The target is a DUF4258 domain-containing protein from Candidatus Methanoperedens nitroreducens, and the sequence may cover just one domain of it.

Target sequence: MDFDCSQHAEMKLKERKISKSEAEDIIKNPESVFLDIETGNLVAVGERKSRPGHRLIIVYSSGERIKLITVIDTSRMEIIKMREKRGRWVRIK

Starting binder, a 123-residue nanobody: QVQLQESGGGLVQAGGSLRLSCAASGQTFSIPYMGWFRQAPGKEREFVALINIAKGTAYYADSVQGRFTISRDNAETTVYLQMNSLKPEDTAVYYCAAPVGSRDSPGEILYYWGQGTQVTVSS

In silico complex, binder last:
Amino acid sequence: MDFDCSQHAEMKLKERKISKSEAEDIIKNPESVFLDIETGNLVAVGERKSRPGHRLIIVYSSGERIKLITVIDTSRMEIIKMREKRGRWVRIK
Amino acid sequence: QVQLQESGGGLVQAGGSLRLSCAASGQTFSIPYMGWFRQAPGKEREFVALINIAKGTAYYADSVQGRFTISRDNAETTVYLQMNSLKPEDTAVYYCAAPVGSRDSPGEILYYWGQGTQVTVSS
Repeated sequence: MDFDCSQHAEMKLKERKISKSEAEDIIKNPESVFLDIETGNLVAVGERKSRPGHRLIIVYSSGERIKLITVIDTSRMEIIKMREKRGRWVRIK
Repeated sequence: QVQLQESGGGLVQAGGSLRLSCAASGQTFSIPYMGWFRQAPGKEREFVALINIAKGTAYYADSVQGRFTISRDNAETTVYLQMNSLKPEDTAVYYCAAPVGSRDSPGEILYYWGQGTQVTVSS
């Protein structure tokens, strides 16, 4: 998987101590995937195996190369549901 | 106001092909995406395919990836779903859909739906 990371996404990964391989694994095998119809970005959600009870929300664009836009680590499912509503997301997986 | 009209459904043998069409009319210049959902008897409506009208980028459900192709006609706001290698489990009512932003409920998606077209795949 060809894989770029924005400066913002690199900062978030470092801040949350999330490896790029953790993010990549979730993009490859997500619990759910959404399309943000406002931005055209994809959103993958999956369990963070290194922190039980936590999920990662990974915002990325897909073109010739995958580019990470931002990452959110949360243990609160209501955050995921609120972002889904506010993000104008269509569930595609 | 957008109206969607599907066509192209029918009965086909497993392994066969069908092509669905969906023509949009009304205020169509504001539609960012169009695509297809389907509903089999006793099941919930599920995503099949979606295409970005401006860019042509397409998205597919895992169950149809590699077998179905969505495309659009830039001159007319019309999308097509080419369905190849059809299986009995593809049997469903196929609905054309256009998800858009809601003016009355910011942050929510409003869906425009067609009336549906039946696809039946016999074994």

The site spans the target's strand residues L35, L42, V90, I92 and K93, loop residues I37, E38, G87 and R88, and R86 in a helix. Numbering is sequential along each chain, with no antibody scheme. Every structure and binding change here is computed rather than measured. Each mutant is built on the running best and compared with it, and all substitutions are in the nanobody.

Is binding diminished in the Y33H, L50M, Y59F mutant? The nanobody's Y33 rests against the target's L35 and I37, its L50 grazes L35, and its Y59 lies across L35, L42 and I92.

Prediction: yes, diminished. F59 keeps the tyrosine's partners and M50 meets L35, while H33 hydrogen-bonds to the I37 backbone but leaves L35. Polar histidine may suit this greasy patch poorly, though no substitution is isolated.

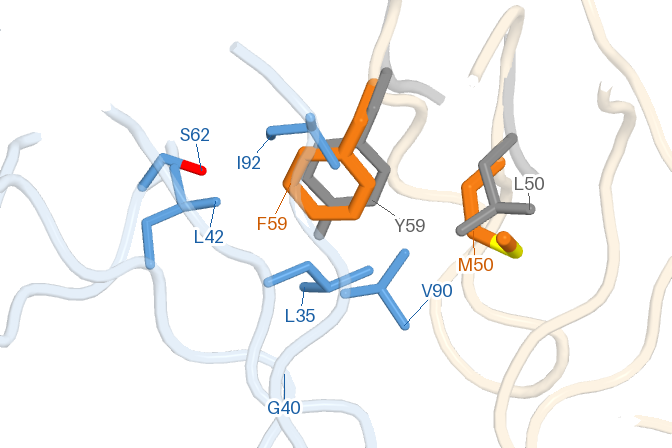
Y59F and L50M near target L35, L42 and I92, with old side chains gray, new ones orange and target residues blue. Here and below, any dashes link polar atoms that lie close in one sampled model; some don't hold up in repeat predictions, and the text doesn't count them.

G101R: keep or toss, binding-wise? This CDR3 glycine only brushes the target's I37.

Prediction: either, as binding is about the same. Arginine forms a salt bridge with the target's E38, but exposed charge pairs often gain little over contact with water. The starting design stays.

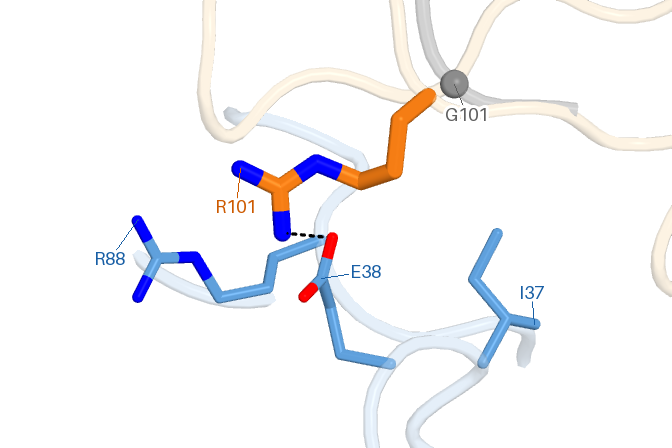
G101R with target I37, E38 and R88.

How would Y59G with P99S change the interaction? Y59 covers the target's L35, L42 and I92, and P99 sits against its V90.

Prediction: it would weaken it greatly. No reliable pose emerges. Both substitutions strip away nonpolar surface, a plausible cause.

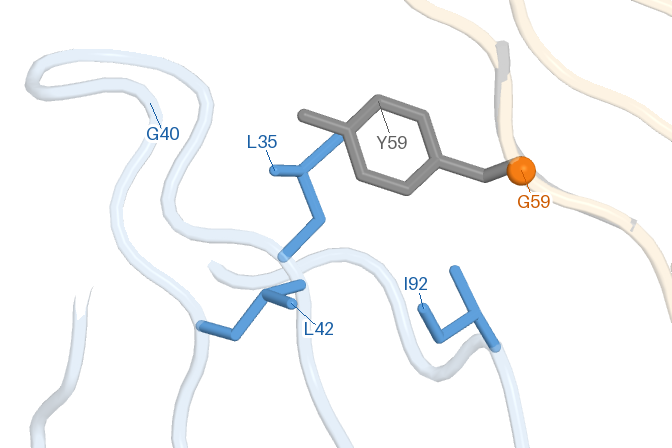
Y59G laid onto the earlier pose, with target L35, L42 and I92.

Does S105I compromise binding relative to the running best? S105, in CDR3, has no lasting contact with the target.

Prediction: no, it roughly matches it. Isoleucine finds no partner either, so the serine stays.

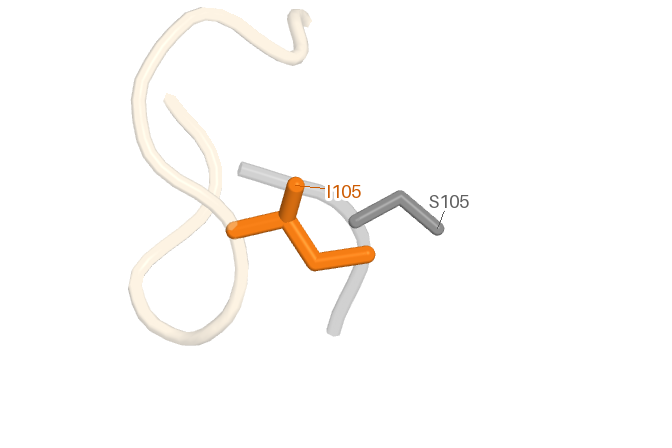
S105I, with the old binder laid onto the new pose and no target residue close enough to draw.

What do Y33F and I109V do to the interaction? Y33 touches the target's L35 and I37, and I109 its I37, R88 and W89.

Prediction: they tighten it, and both are carried forward. F33 keeps the same partners, while V109 trades W89 for G87. The nanobody's F47 and L50 now reach V90, and its G107 backbone hydrogen-bonds to E38. Shedding a hydroxyl and a methylene may allow a closer fit, but the credit cannot be split.

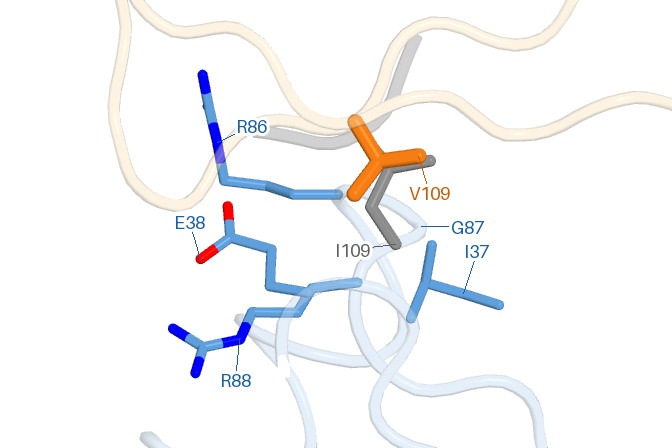
I109V near target I37, G87 and R88, with the old binder laid onto the new pose.

What is the binding consequence of Y59P with E108D? Y59 spans the target's L35, L42 and I92, and E108 forms a salt bridge with its R86.

Prediction: sharply reduced binding. P59 loses L35, the shorter D108 merely skims the target's K85, and the nanobody's G107 and Y111 lose their hydrogen bonds. Proline may also distort its strand.

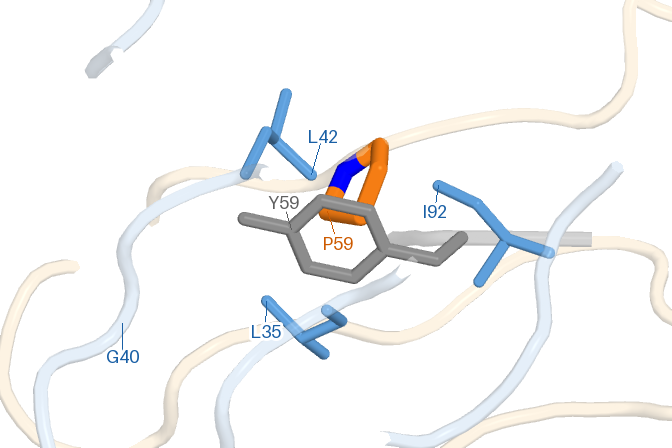
Y59P with target L35, L42 and I92.

Is binding diminished in the F33Y, Y59A, Y111R mutant? F33 and Y59 share the target's patch around L35, while Y111 leans on its G87 and hydrogen-bonds to that backbone.

Prediction: yes, severely, with no dependable pose. The starting design accommodates Y33, so losing the rings at 59 and 111 is the likelier cause.

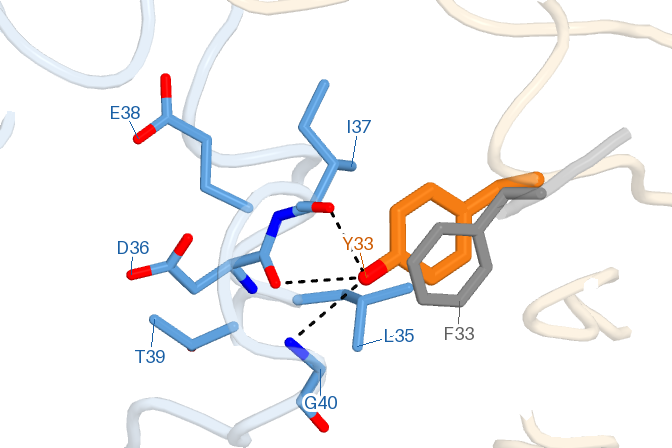
F33Y with target L35, I37 and their neighbours.

Y111W: keep or toss? Y111 touches the target's G87 and hydrogen-bonds to its backbone.

Prediction: keep, because binding improves. Tryptophan preserves that bond and packs against the target's V90, although the nanobody's G107 loses its bond to E38. The larger ring probably helps by burying more nonpolar surface while still offering a donor. This becomes the running best.

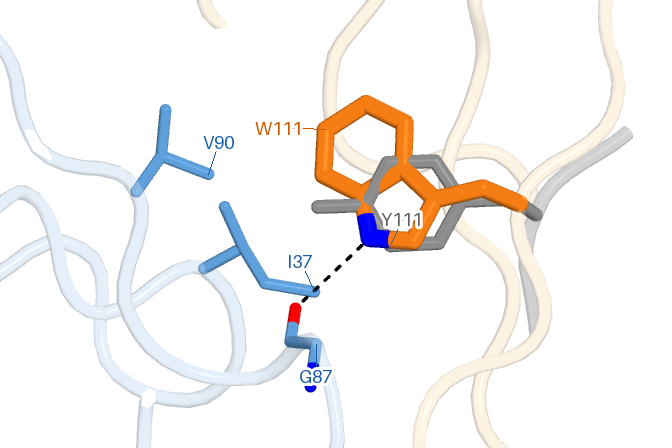
Y111W with target I37, G87 and V90.

How would G101R, R103K and G107D change the interaction? G101 and R103 have no stable contacts, and G107 skims the target's E38, R86 and R88.

Prediction: they likely wouldn't change it. R101 pairs with E38, D107 pairs with R88, and K103 stays unengaged. Again the extra salt bridges seem to buy little, and none is retained.

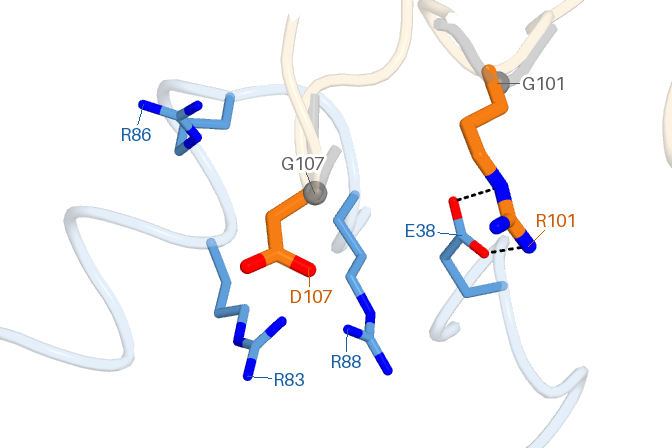
G107D and G101R with target E38, R86 and R88.

Does L50Y with G107E compromise binding? L50 sits against the target's V90, and G107 lightly touches its E38, R86 and R88.

Prediction: yes, heavily, and no convincing pose is found. Since an acid at 107 was tolerated in the previous mutant, crowding by Y50 is the stronger suspect, though the longer glutamate could contribute.

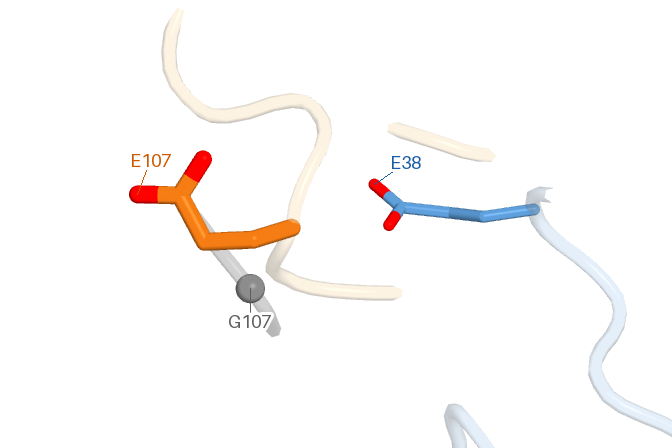
G107E with target E38.

What do P32V, V109Y and W111I do to the interaction? P32 grazes the target's I37. V109 nestles among its I37, E38, G87 and R88, with a backbone bond to R86, and W111 holds G87 and V90.

Prediction: they loosen it. The nanobody adopts another pose, with Y109 on the target's V33, L42, I92 and K93, I111 on L42, and V32 unengaged. Added bulk at 109 or the missing ring at 111 could explain the move.

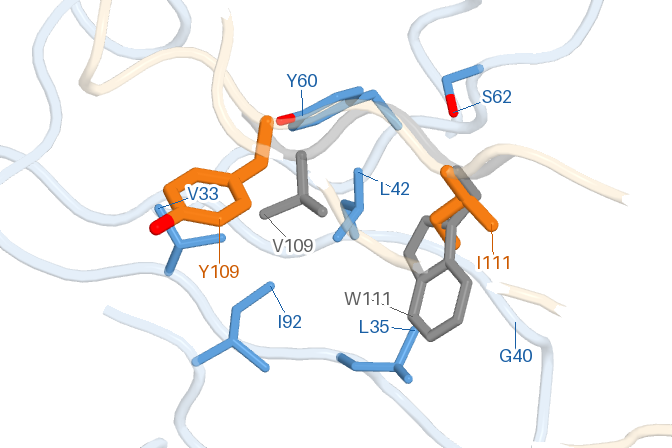
V109Y and W111I near target V33, L42 and I92, with the old binder laid onto the new pose.

What is the binding consequence of P32L with V109I? P32 just reaches the target's I37, and V109 fits between I37 and R88, its backbone bonded to R86.

Prediction: essentially unaltered binding. L32 and W111 settle against I37, but I109 loses E38 and the R86 bond, and the nanobody's E108 no longer packs against R86. Gains and losses may cancel, and neither substitution is kept.

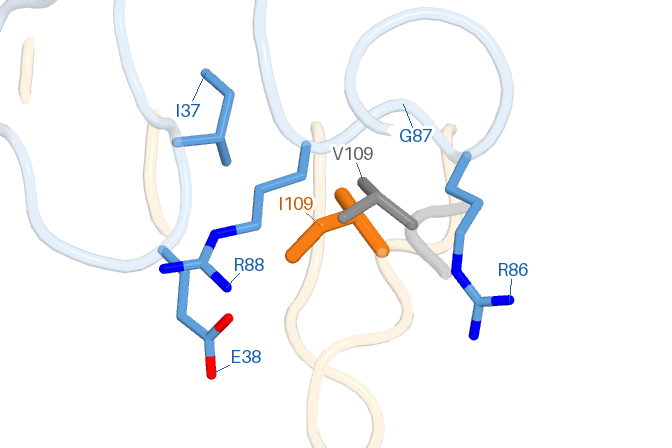
V109I with target I37, R86 and R88.

Is binding diminished in the P99A, V109I, W111V mutant? P99 and V109 both touch the target's I37, and W111 engages its G87 and V90.

Prediction: yes, diminished. The pose shifts, putting A99 and I109 on the target's I92 and V111 on L42. Both mutants that move this way lack W111, suggesting that it anchors CDR3.

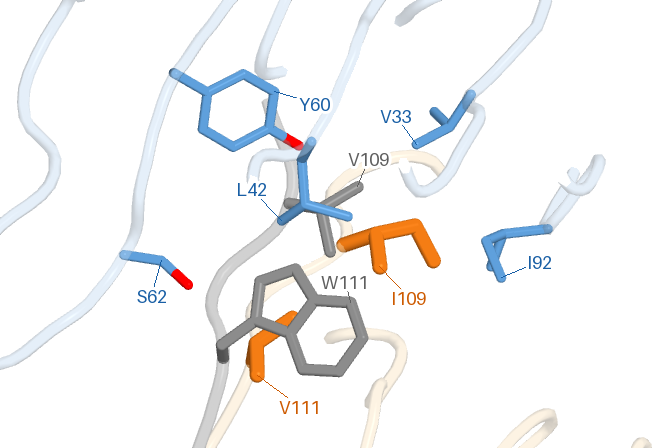
V109I and W111V near target V33, L42 and I92, with the old binder laid onto the new pose.

P32L, G101R and S102N: keep or toss? P32 brushes the target's I37, while G101 and S102 make no persistent contact.

Prediction: keep, as binding improves, and all three join the running best. L32 and W111 pack against I37, R101 pairs with E38, and N102 stays free. The nanobody's P106 and G107 gain backbone bonds to R86, while its L50 leaves V90. P32L and G101R each appeared in neutral mutants, so the gain may come from the combination reseating CDR3.

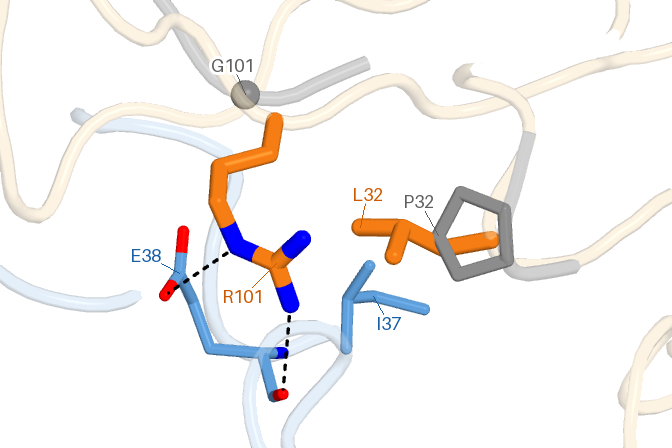
G101R and P32L with target I37 and E38.

How would P99I change the interaction? P99, in CDR3, rests on the target's I37.

Prediction: it would weaken it considerably. Isoleucine still touches I37, but the nanobody's L32 loses I37, its Y59 loses I92, and its R101 stops packing against E38. Proline probably holds the loop in shape, which would also fit the losses in mutants carrying serine or alanine here.

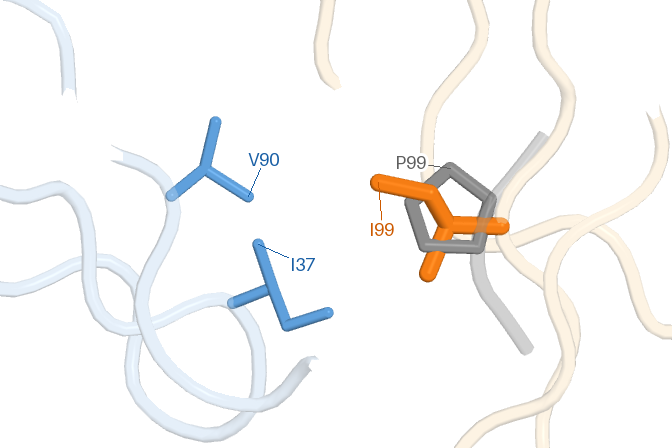
P99I with target I37 and V90.

Does V109I alone compromise binding? V109 contacts the target's I37, E38, G87 and R88, with a backbone bond to R86.

Prediction: no, it about matches the running best. Isoleucine keeps everything except E38, so either side chain seems to fit. This hints that Y33F drove the earlier joint gain, although the surroundings have since changed. Valine stays.

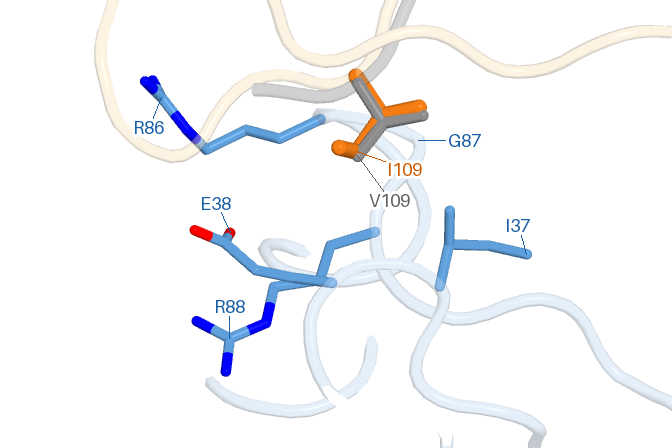
V109I with target I37, G87 and R88.

What does R101P do to the interaction? R101 lies against the target's E38 in a salt bridge.

Prediction: nothing notable, and the interaction holds. Proline hardly reaches E38, while the nanobody's G107 backbone picks up a bond to it. The salt bridge looks dispensable, but R101 remains.

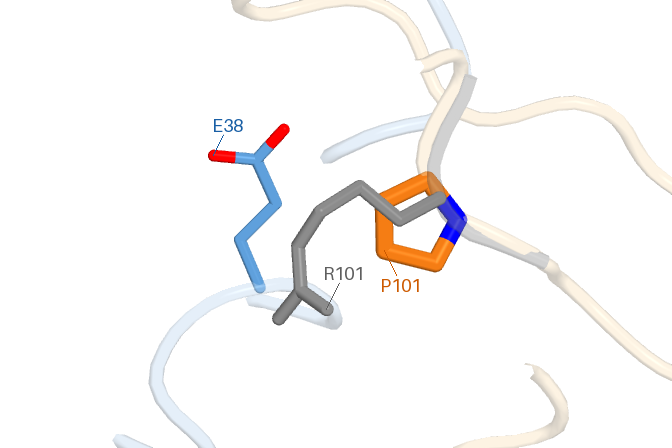
R101P with target E38.

The overall best carries P32L, Y33F, G101R, S102N, I109V and Y111W. It has a confidently modelled interface and is predicted to bind far better than the start.

Its sequence: QVQLQESGGGLVQAGGSLRLSCAASGQTFSILFMGWFRQAPGKEREFVALINIAKGTAYYADSVQGRFTISRDNAETTVYLQMNSLKPEDTAVYYCAAPVRNRDSPGEVLWYWGQGTQVTVSS

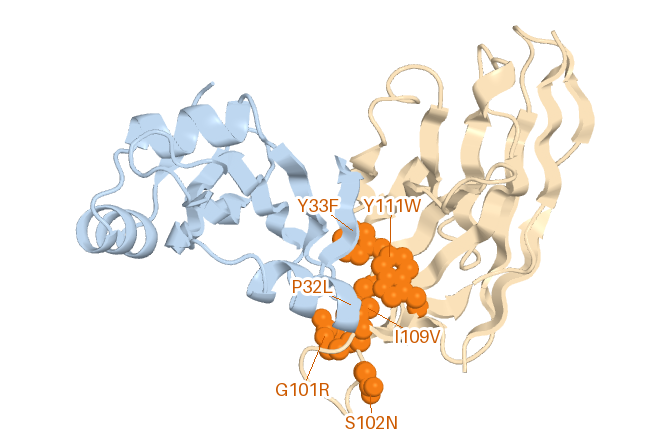
The final complex, with the target pale blue, the nanobody pale orange and side chains that differ from the start as orange spheres.

For this target, the predictions favor nonpolar cover over L35, I37, L42, V90 and I92. On the nanobody, that means aromatic rings at 33 and 59, framework F37 and F47 against the target's V90 and I92, and a tryptophan at 111 that both packs and hydrogen-bonds to the G87 backbone. They also favor proline at 99, valine or isoleucine at 109, and a CDR3 backbone that can bond to the target's R86.

The nanobody's D62 pairs with the target's K93 and its E108 rests on R86, but added salt bridges bring little predicted gain. Avoid replacing P99, and be wary of shrinking 59 or 111 or putting tyrosine at 50 or 109, changes seen only alongside others but always with weaker predicted binding.